The target is the osmotically inducible protein OsmC from Synechococcus.

Target sequence: MSTVITCRYLGDLETEARHEGSATRLRTDAPLDNNGKARTFSPTDLLATALGTCLLTIMGITARNHGFALESCGADVVKTMSTTPPRRVESLAARVALPKGLSSHQRQLLMQAALHCPVMNSIGPGIKITMEFLNHLNDGPAEK

Starting minibinder: NEFRVTITRDFDGVPLPMVSEDASEEEIDELLKLAEFALERFKNDPEALAKVQREYDKILRRKQ

Predicted starting complex, target first:
Amino acid sequence: MSTVITCRYLGDLETEARHEGSATRLRTDAPLDNNGKARTFSPTDLLATALGTCLLTIMGITARNHGFALESCGADVVKTMSTTPPRRVESLAARVALPKGLSSHQRQLLMQAALHCPVMNSIGPGIKITMEFLNHLNDGPAEK
Amino acid sequence: NEFRVTITRDFDGVPLPMVSEDASEEEIDELLKLAEFALERFKNDPEALAKVQREYDKILRRKQ
């Protein structure tokens, strides 16, 4: 079964993509350093987003299959663009927060699952990917 | 953070558990388990296996 995504140029370096199976929509804008206004995700930001959400999804599937909860799990992804031509994503650095109440065995199941992340496995070798597993992403007041 | 484990997939496409200078004994044990998992995953890819084995040996030396 195939997934259909339709993409349309809206002008002013903005686009819209529609997930045809669900009718959900997503907007992009070019980033500030590439003639855009960064009003929302850029196309390369979506690559970073795909990594972060894929890690959480595969860990969620793993937790479900093993009968434990994955509350307060999150991932922050830092995208770094190349400084030499061609313009490309050079690295994606994911920091993944694991809940504090997990056993060592449960943490291993999640980290091993991340090694099978289909987004990571689909991204070609020209991009460096780092996955850092830790107990906290951000406890700062600014999030409230 | 008390717990920190890092996996890096460099430009060669092989994900490697990476040991830091300040890794705790628990973190080293976790990295060894991940490296053992990766050795099994890449057992039929000699080039990747060699890279994972090298990282495993580096992590193992940290237990001594």

The structures and effects described here are a model's predictions and have not been verified by experiment.

The first variant puts tyrosine in place of the binder's Phe11, which lies against the target's Pro125 to Lys128, and aspartate in place of Glu26, which forms a salt bridge with the target's Arg107. These mutations are predicted to leave binding about as it is, so the starting design remains the template. Tyr11 keeps only the target's Gly126 and Lys128, and the shorter Asp26 loses the salt bridge. The contacts do not explain why these losses cost so little.

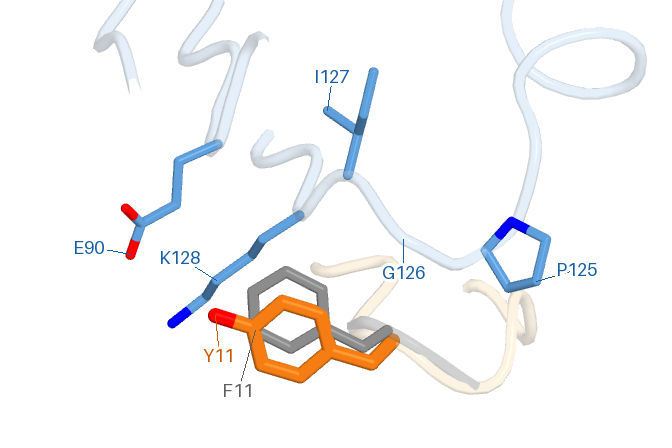
Tyrosine in place of Phe11 near the target's Glu90 and Pro125 to Lys128, with the old side chain gray, the new one orange and target residues blue. Only one of the repeated predictions is pictured each time, with dashes for its possible hydrogen bonds; the text counts only contacts that most of the models share.

Next come leucine in place of Phe3, glutamine in place of Glu30 and valine in place of Leu34. Phe3 rests against the target's Arg107, Met111 and Phe133. On the binder's first helix, Glu30 bonds to the target's Ser104, Arg107 and Gln108, while Leu34 covers its Gln108, Met111 and Gln112. This variant's predicted binding falls far below the template's. Leu3 only grazes the target's Asn135, Gln30 makes no polar bonds, and Val34 keeps just Met111. Lost charge pairing and thinner packing may both contribute.

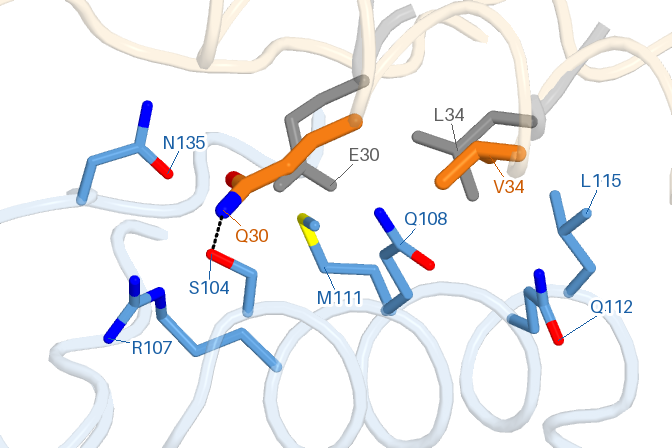
Glutamine in place of Glu30 and valine in place of Leu34, with the target's Ser104, Arg107, Gln108 and Met111.

Asparagine in place of Val5 is paired with leucine in place of Asp12. Val5, on the binder's first strand, touches the target's Met111 and pairs with the backbone of its Phe133; Asp12 only brushes the target's Pro125. Predicted affinity drops sharply, and the model cannot place the binder reliably. A polar amide may suit this hydrophobic spot poorly, though Leu12 could share the blame.

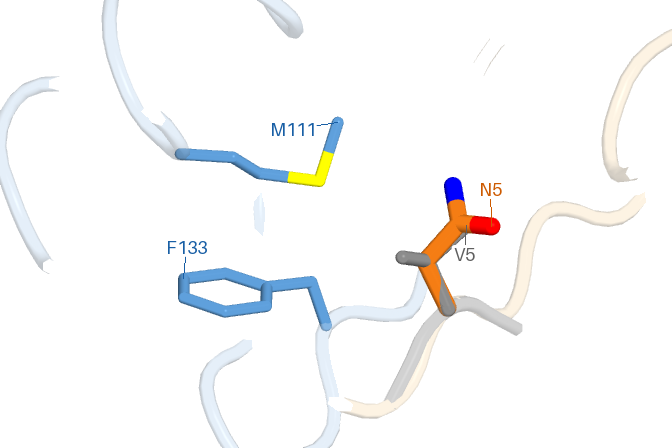
Asparagine in place of Val5, beside the target's Met111 and Phe133.

Another variant has tyrosine in place of Phe3, the ring against the target's Arg107, Met111 and Phe133, and phenylalanine in place of Ala38, a helix residue with no lasting target contact. Modelled binding is enhanced, and this becomes the template. Tyr3 gives up the target's Met111 but adds its Leu134 and Asn135, while Phe38 reaches its Leu115. The binder's Phe11 also gains a backbone hydrogen bond to the target's Gly126. Broader aromatic coverage is a plausible cause, with neither mutation tested alone.

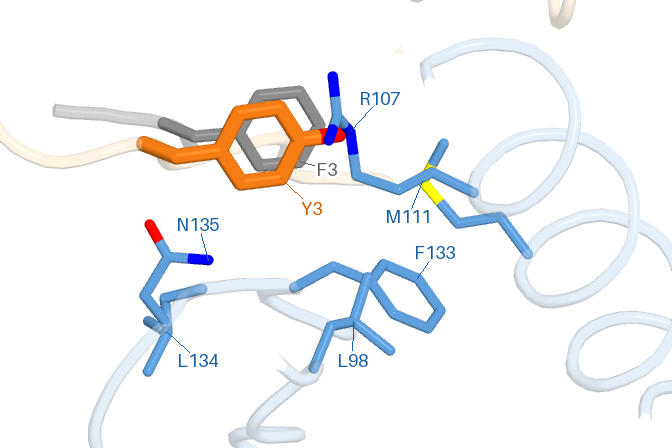
Tyrosine in place of Phe3, among the target's Arg107, Met111, Phe133, Leu134 and Asn135.

Proline goes in place of Glu2, which has no regular target partner, and valine in place of Thr8, which skims the target's Lys128 to Thr130. With both included, the binder is expected to outbind the template, and both are carried forward. Val8 settles against the target's Lys128, probably because valine suits a strand and the hydrocarbon stem of lysine. Pro2 still has no partner, so the contacts cannot explain any part it plays.

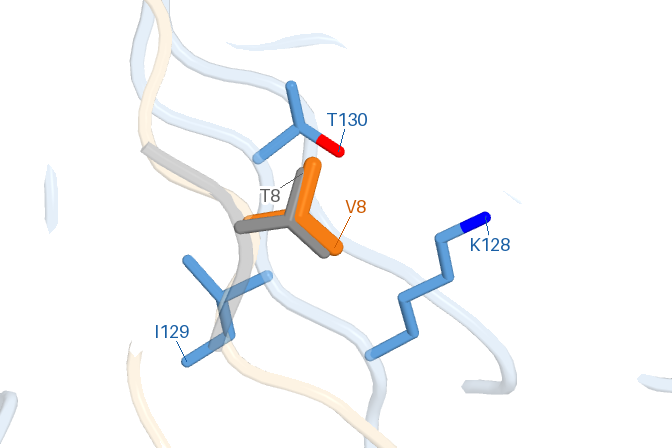
Valine in place of Thr8, alongside the target's Lys128, Ile129 and Thr130.

Methionine in place of Ile7 comes with serine in place of Phe11. Ile7 touches the target's Leu115 and pairs with the backbone of its Met131. Phe11 now spans the target's Glu90 and Gly126 to Lys128. Applied to the template, these mutations yield a looser binder in the model. Met7 keeps the same contacts, but Ser11 merely grazes the target loop and loses the backbone bond to Gly126. The missing ring is the likelier cause.

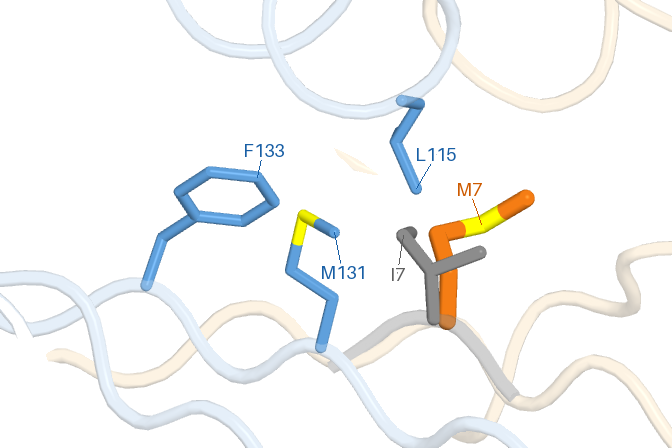
Methionine in place of Ile7, with the target's Leu115, Met131 and Phe133.

The next pair is lysine in place of Arg9 and alanine in place of Glu30. Arg9 hydrogen bonds to the target's backbone at Met120, Ile123 and Gly124 and pairs with its Ile129. Glu30 engages the target's Ser104, Arg107 and Gln108. Their predicted effect is to weaken binding. Lys9 holds the target's Met120 and Ile129 but loses the rest, and Ala30 retains only a backbone bond to Gln108. Lysine probably cannot bridge carbonyls as arginine's broad guanidinium group does, and alanine offers Arg107 no charge.

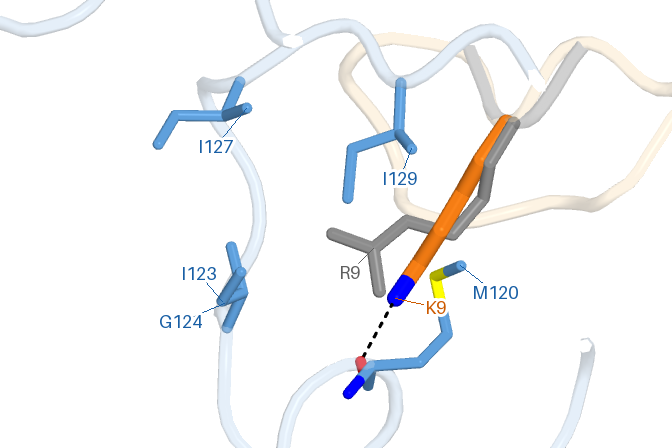
Lysine in place of Arg9, near the target's Met120, Ile123, Gly124 and Ile129.

Three neighbors change together: glutamate in place of Asp10, methionine in place of Phe11 and tyrosine in place of Asp12. The aspartates lightly touch the target's Ile127 and Pro125, respectively, while Phe11 covers its Glu90 and Gly126 to Lys128. The variant's computed binding greatly underperforms the template's, and no dependable bound arrangement emerges. Losing the ring may matter, as may an altered shape of the binder's loop.

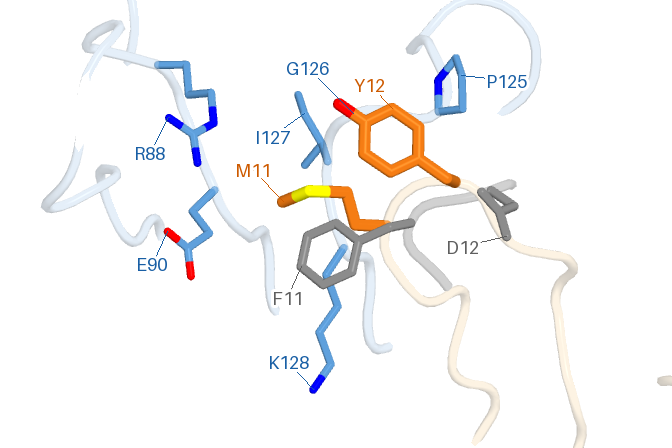
Methionine in place of Phe11 and tyrosine in place of Asp12, by the target's Glu90 and Pro125 to Lys128.

Lysine in place of Thr6 accompanies aspartate in place of Leu34 and serine in place of Phe37. Thr6 skims the target's Thr130 to Glu132. Leu34 meets the target's Gln108 and Met111, and Phe37 its Gln112 and His116. Predicted affinity is far lower, and the binder's position is uncertain. Small polar side chains probably strip the binder's helix of the hydrophobic face it turns toward the target's helix.

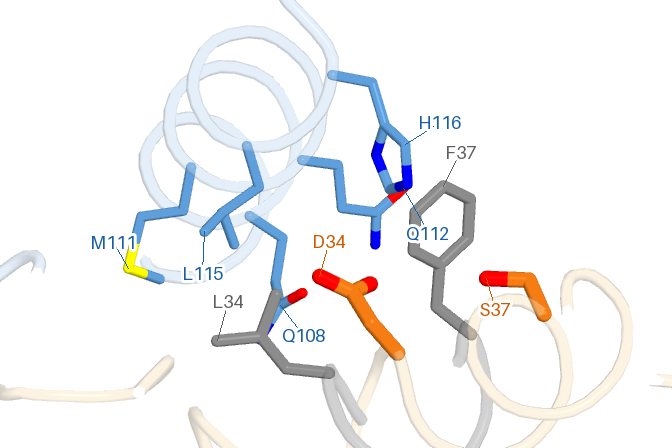
Aspartate in place of Leu34 and serine in place of Phe37, laid onto the template's pose near the target's Gln108, Met111, Gln112 and His116.

Valine is then tried in place of Thr6, at the margin of the target's Thr130 to Glu132, with glutamate in place of Phe37, the ring against its Gln112 and His116. Binding is diminished in the model. Val6 gains a firmer contact with the target's Glu132, and Glu37 hydrogen bonds to its His116. That bond may be poor compensation for the surface an aromatic ring covers.

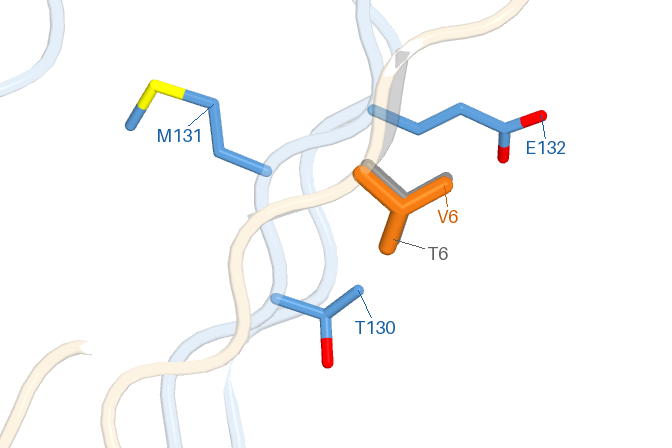
Valine in place of Thr6, opposite the target's Thr130, Met131 and Glu132.

Another variant carries glycine in place of Val8, serine in place of Arg9 and leucine in place of Phe37. The old residues contact, respectively, the target's Lys128, its backbone around Met120 to Gly124 and Ile129, and its Gln112 and His116. With these present, the binder is expected to fall far short of the template, and the model finds no convincing complex. Glycine may loosen the strand, and serine is probably too short for arginine's bonds. Leu37's share is unknown.

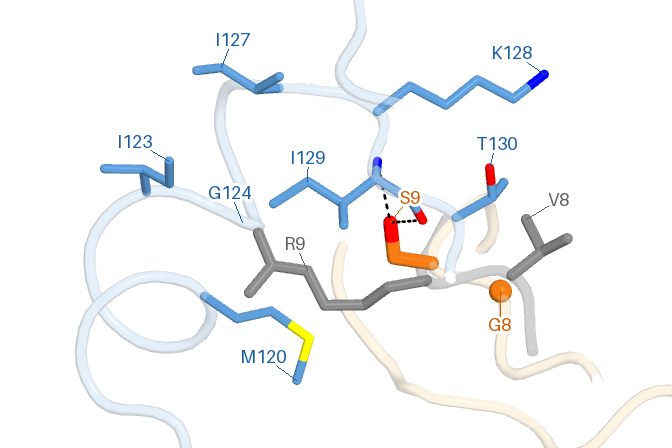
Serine in place of Arg9 and glycine in place of Val8, with the target's Met120, Ile123, Gly124, Lys128 and Ile129.

Aspartate in place of Phe11 is combined with tyrosine in place of Glu30 and asparagine in place of Arg41. Phe11 covers the target's Glu90 and Gly126 to Lys128, Glu30 bonds to its Ser104, Arg107 and Gln108, and Arg41 hydrogen bonds to its His116. Together the mutations yield a much looser predicted binder. Asp11 hardly meets the target, Tyr30 leans on its Gln108 and Met111 without polar bonds, and Asn41 loses contact. The binder's Glu26 also loses its salt bridge. Damage at several separate sites probably adds up.

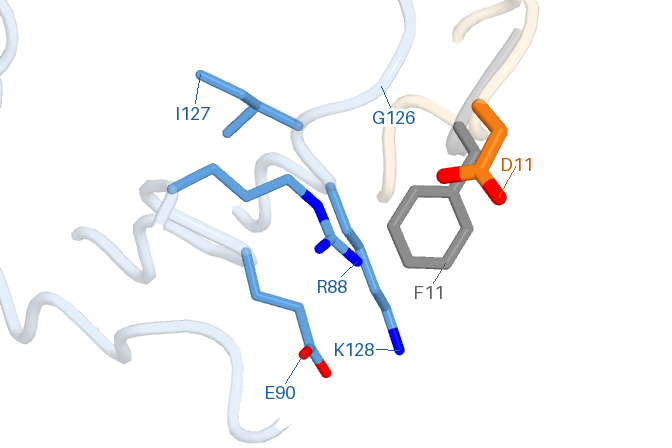
Aspartate in place of Phe11, near the target's Glu90, Gly126, Ile127 and Lys128.

Tyrosine in place of Phe11 returns, now with valine in place of Lys33 and lysine in place of Tyr56. Phe11 lies across the target's Glu90 and Gly126 to Lys128, Lys33 touches its Gln108, and Tyr56, on the binder's second helix, has no consistent target contact. The predicted effect is stronger binding, and this variant becomes the template. Tyr11 keeps the ring's contacts and adds a hydrogen bond to the target's Glu90. Val33 still touches Gln108, and Lys56 has no target partner. The new bond, absent when tyrosine was first tried, may explain the gain, but the other mutations could contribute.

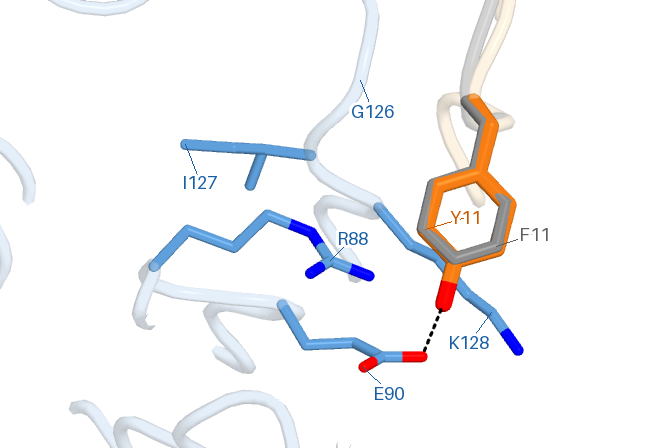
Tyrosine in place of Phe11, with the target's Arg88, Glu90 and Gly126 to Lys128.

Serine goes in place of Thr6, which brushes the target's Thr130 to Glu132, and tryptophan in place of Arg9, which bonds to its backbone at Met120, Ile123, Gly124 and Ile129. This variant's modelled binding trails the template's by a wide margin. Ser6 remains peripheral. Trp9 keeps the strand pairing and presses against the target's Leu115, Met120 and Ile129, but the bonds to the backbone at Met120 to Gly124 are gone. This site seems to need hydrogen-bond donors more than bulk.

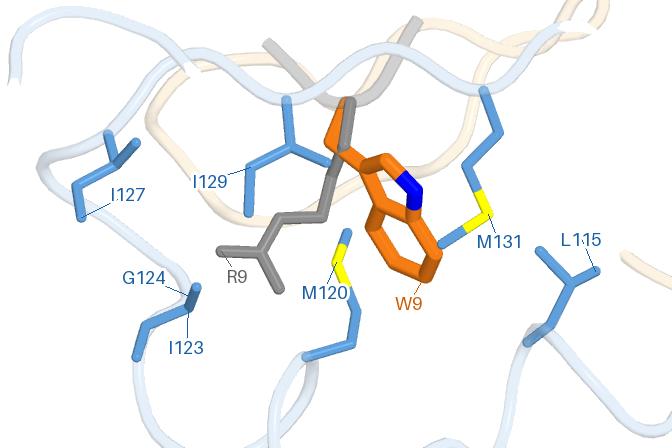
Tryptophan in place of Arg9, among the target's Leu115, Met120, Ile123, Gly124 and Ile129.

Next are alanine in place of Val8, valine in place of Glu30 and tyrosine in place of Leu34. Val8 rests on the target's Lys128 and Thr130, Glu30 bonds to its Ser104, Arg107 and Gln108, and Leu34 meets its Gln108 and Met111. Computed affinity falls steeply. Ala8 and Val30 make only glancing contact, Tyr34 lies against the target's Met111, Gln112 and Leu115, and the binder's Tyr11 loses the target's Glu90. The larger ring may shift the binder, on top of the likely cost of removing Glu30's bonds.

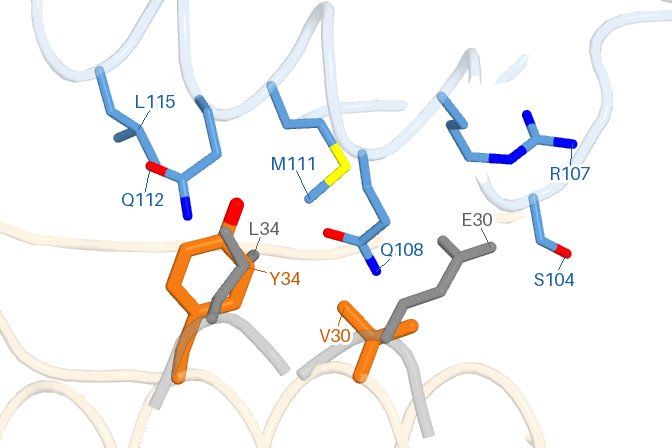
Tyrosine in place of Leu34 and valine in place of Glu30, facing the target's Ser104, Arg107, Gln108, Met111 and Leu115.

Asparagine in place of Ile7, the strand residue against the target's Leu115 and Met131, is tested with aspartate in place of Glu30, the partner of its Ser104, Arg107 and Gln108. Predicted binding is greatly diminished, with no trustworthy placement of the binder. Asparagine brings polarity to a hydrophobic patch, and aspartate may keep the charge without the necessary reach.

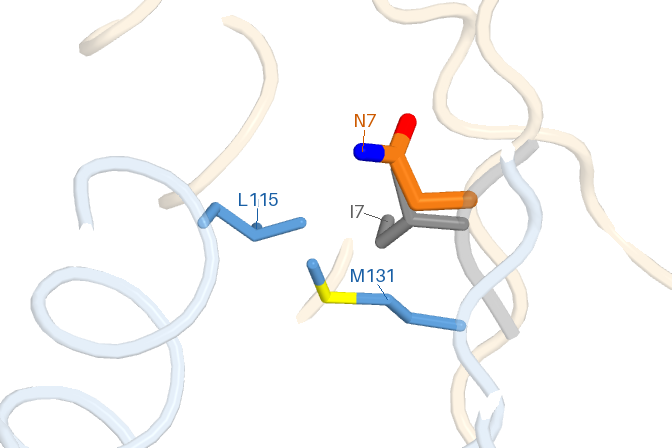
Asparagine in place of Ile7, beside the target's Leu115 and Met131.

Leucine in place of Ile7 comes with threonine in place of Arg9. Ile7 contacts the target's Leu115 and Met131, and Arg9 its backbone at Met120, Ile123, Gly124 and Ile129. As long as both mutations are included, the binder is expected to underperform the template badly, and its position is unresolved. Leucine is the milder change, so the loss of arginine's long reach is the main suspect.

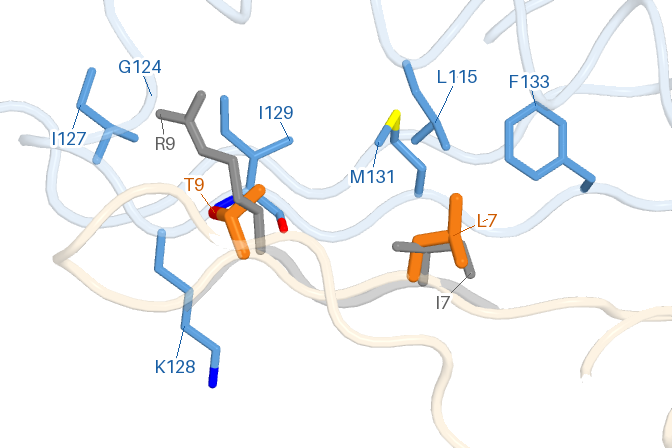
Threonine in place of Arg9 and leucine in place of Ile7, with the target's Leu115, Gly124, Ile129 and Met131.

Methionine goes in place of Tyr3, which covers the target's Arg107 and Phe133 to Asn135, and threonine in place of Val33, which touches its Gln108. The pair yields a looser binder in the prediction. Thr33 keeps its contact, but Met3 retains only Arg107. The binder's Glu26 also loses its salt bridge, and Glu30 its bond to the target's Ser104. A flexible chain probably covers this patch less well than a flat ring.

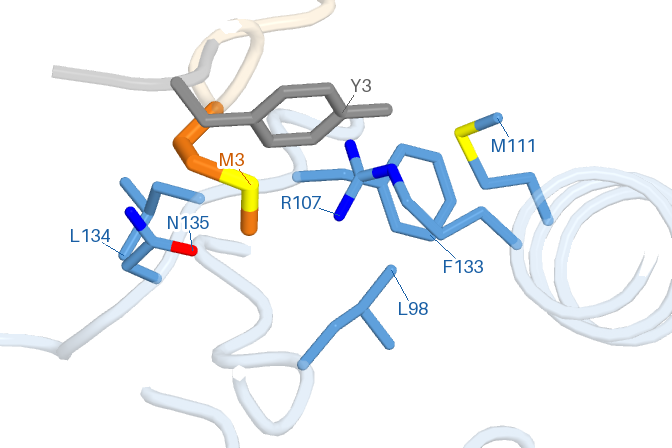
Methionine in place of Tyr3, near the target's Arg107 and Phe133 to Asn135.

Serine in place of Val8, which lies on the target's Lys128 and Thr130, is paired with isoleucine in place of Leu34, which meets its Gln108 and Met111. These mutations are predicted to weaken binding. Ser8 only skims the target's strand. Ile34 contacts the target's Leu115 instead, while the binder's Ile7 loses that residue and Tyr3 loses the target's Phe133 and Leu134. Both reduced strand packing and a differently branched helix residue could be responsible.

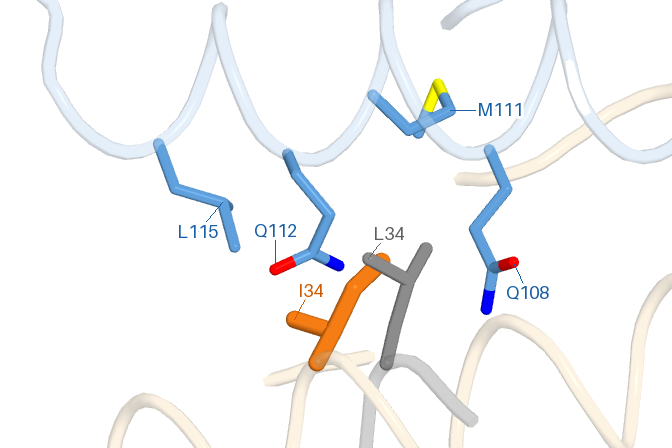
Isoleucine in place of Leu34, with the target's Gln108, Met111, Gln112 and Leu115.

The best design overall is the template carrying Pro2, Tyr3, Val8, Tyr11, Val33, Phe38 and Lys56. It is predicted to bind far better than the starting design, and the model is confident of its interface.

Final sequence: NPYRVTIVRDYDGVPLPMVSEDASEEEIDELLVLAEFFLERFKNDPEALAKVQREKDKILRRKQ

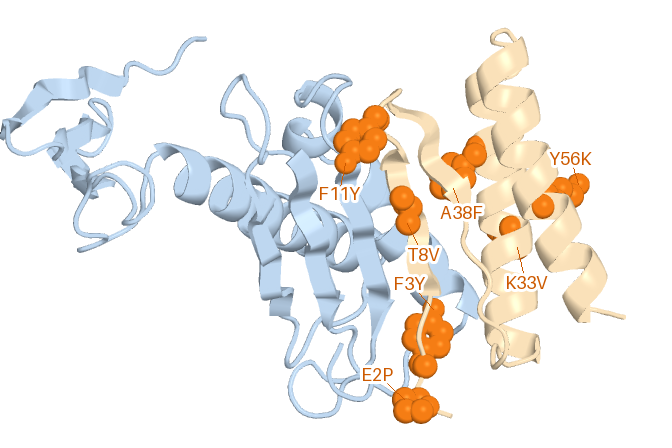
The final complex, with the target pale blue, the binder pale orange and side chains that differ from the start as orange spheres.

The predictions favor a binder that pairs a strand with the target's Ile129, Met131 and Phe133 and lays a helix along its Ser104 to His116, though every mutation was tested alongside others. On the strand, they favor hydrophobic Val5 and Ile7 toward the target's Met111 and Leu115, Val8 against its Lys128, and especially Arg9 reaching its backbone at Met120, Ile123 and Gly124. Aromatic rings flank the strand: Tyr3 by the target's Arg107 and Phe133, and Tyr11 by its Gly126 and Glu90.

On the helix, the predictions favor Glu30 for the target's Ser104 and Arg107, leucine at position 34 for its Met111, and phenylalanines at 37 and 38 for its His116 and Leu115. Glu26's salt bridge appears more dispensable. They disfavor replacing Arg9, Glu30 or Leu34, even with close relatives, removing the rings at 3, 11 or 37, shrinking Val8, and putting polar side chains at 5 or 7.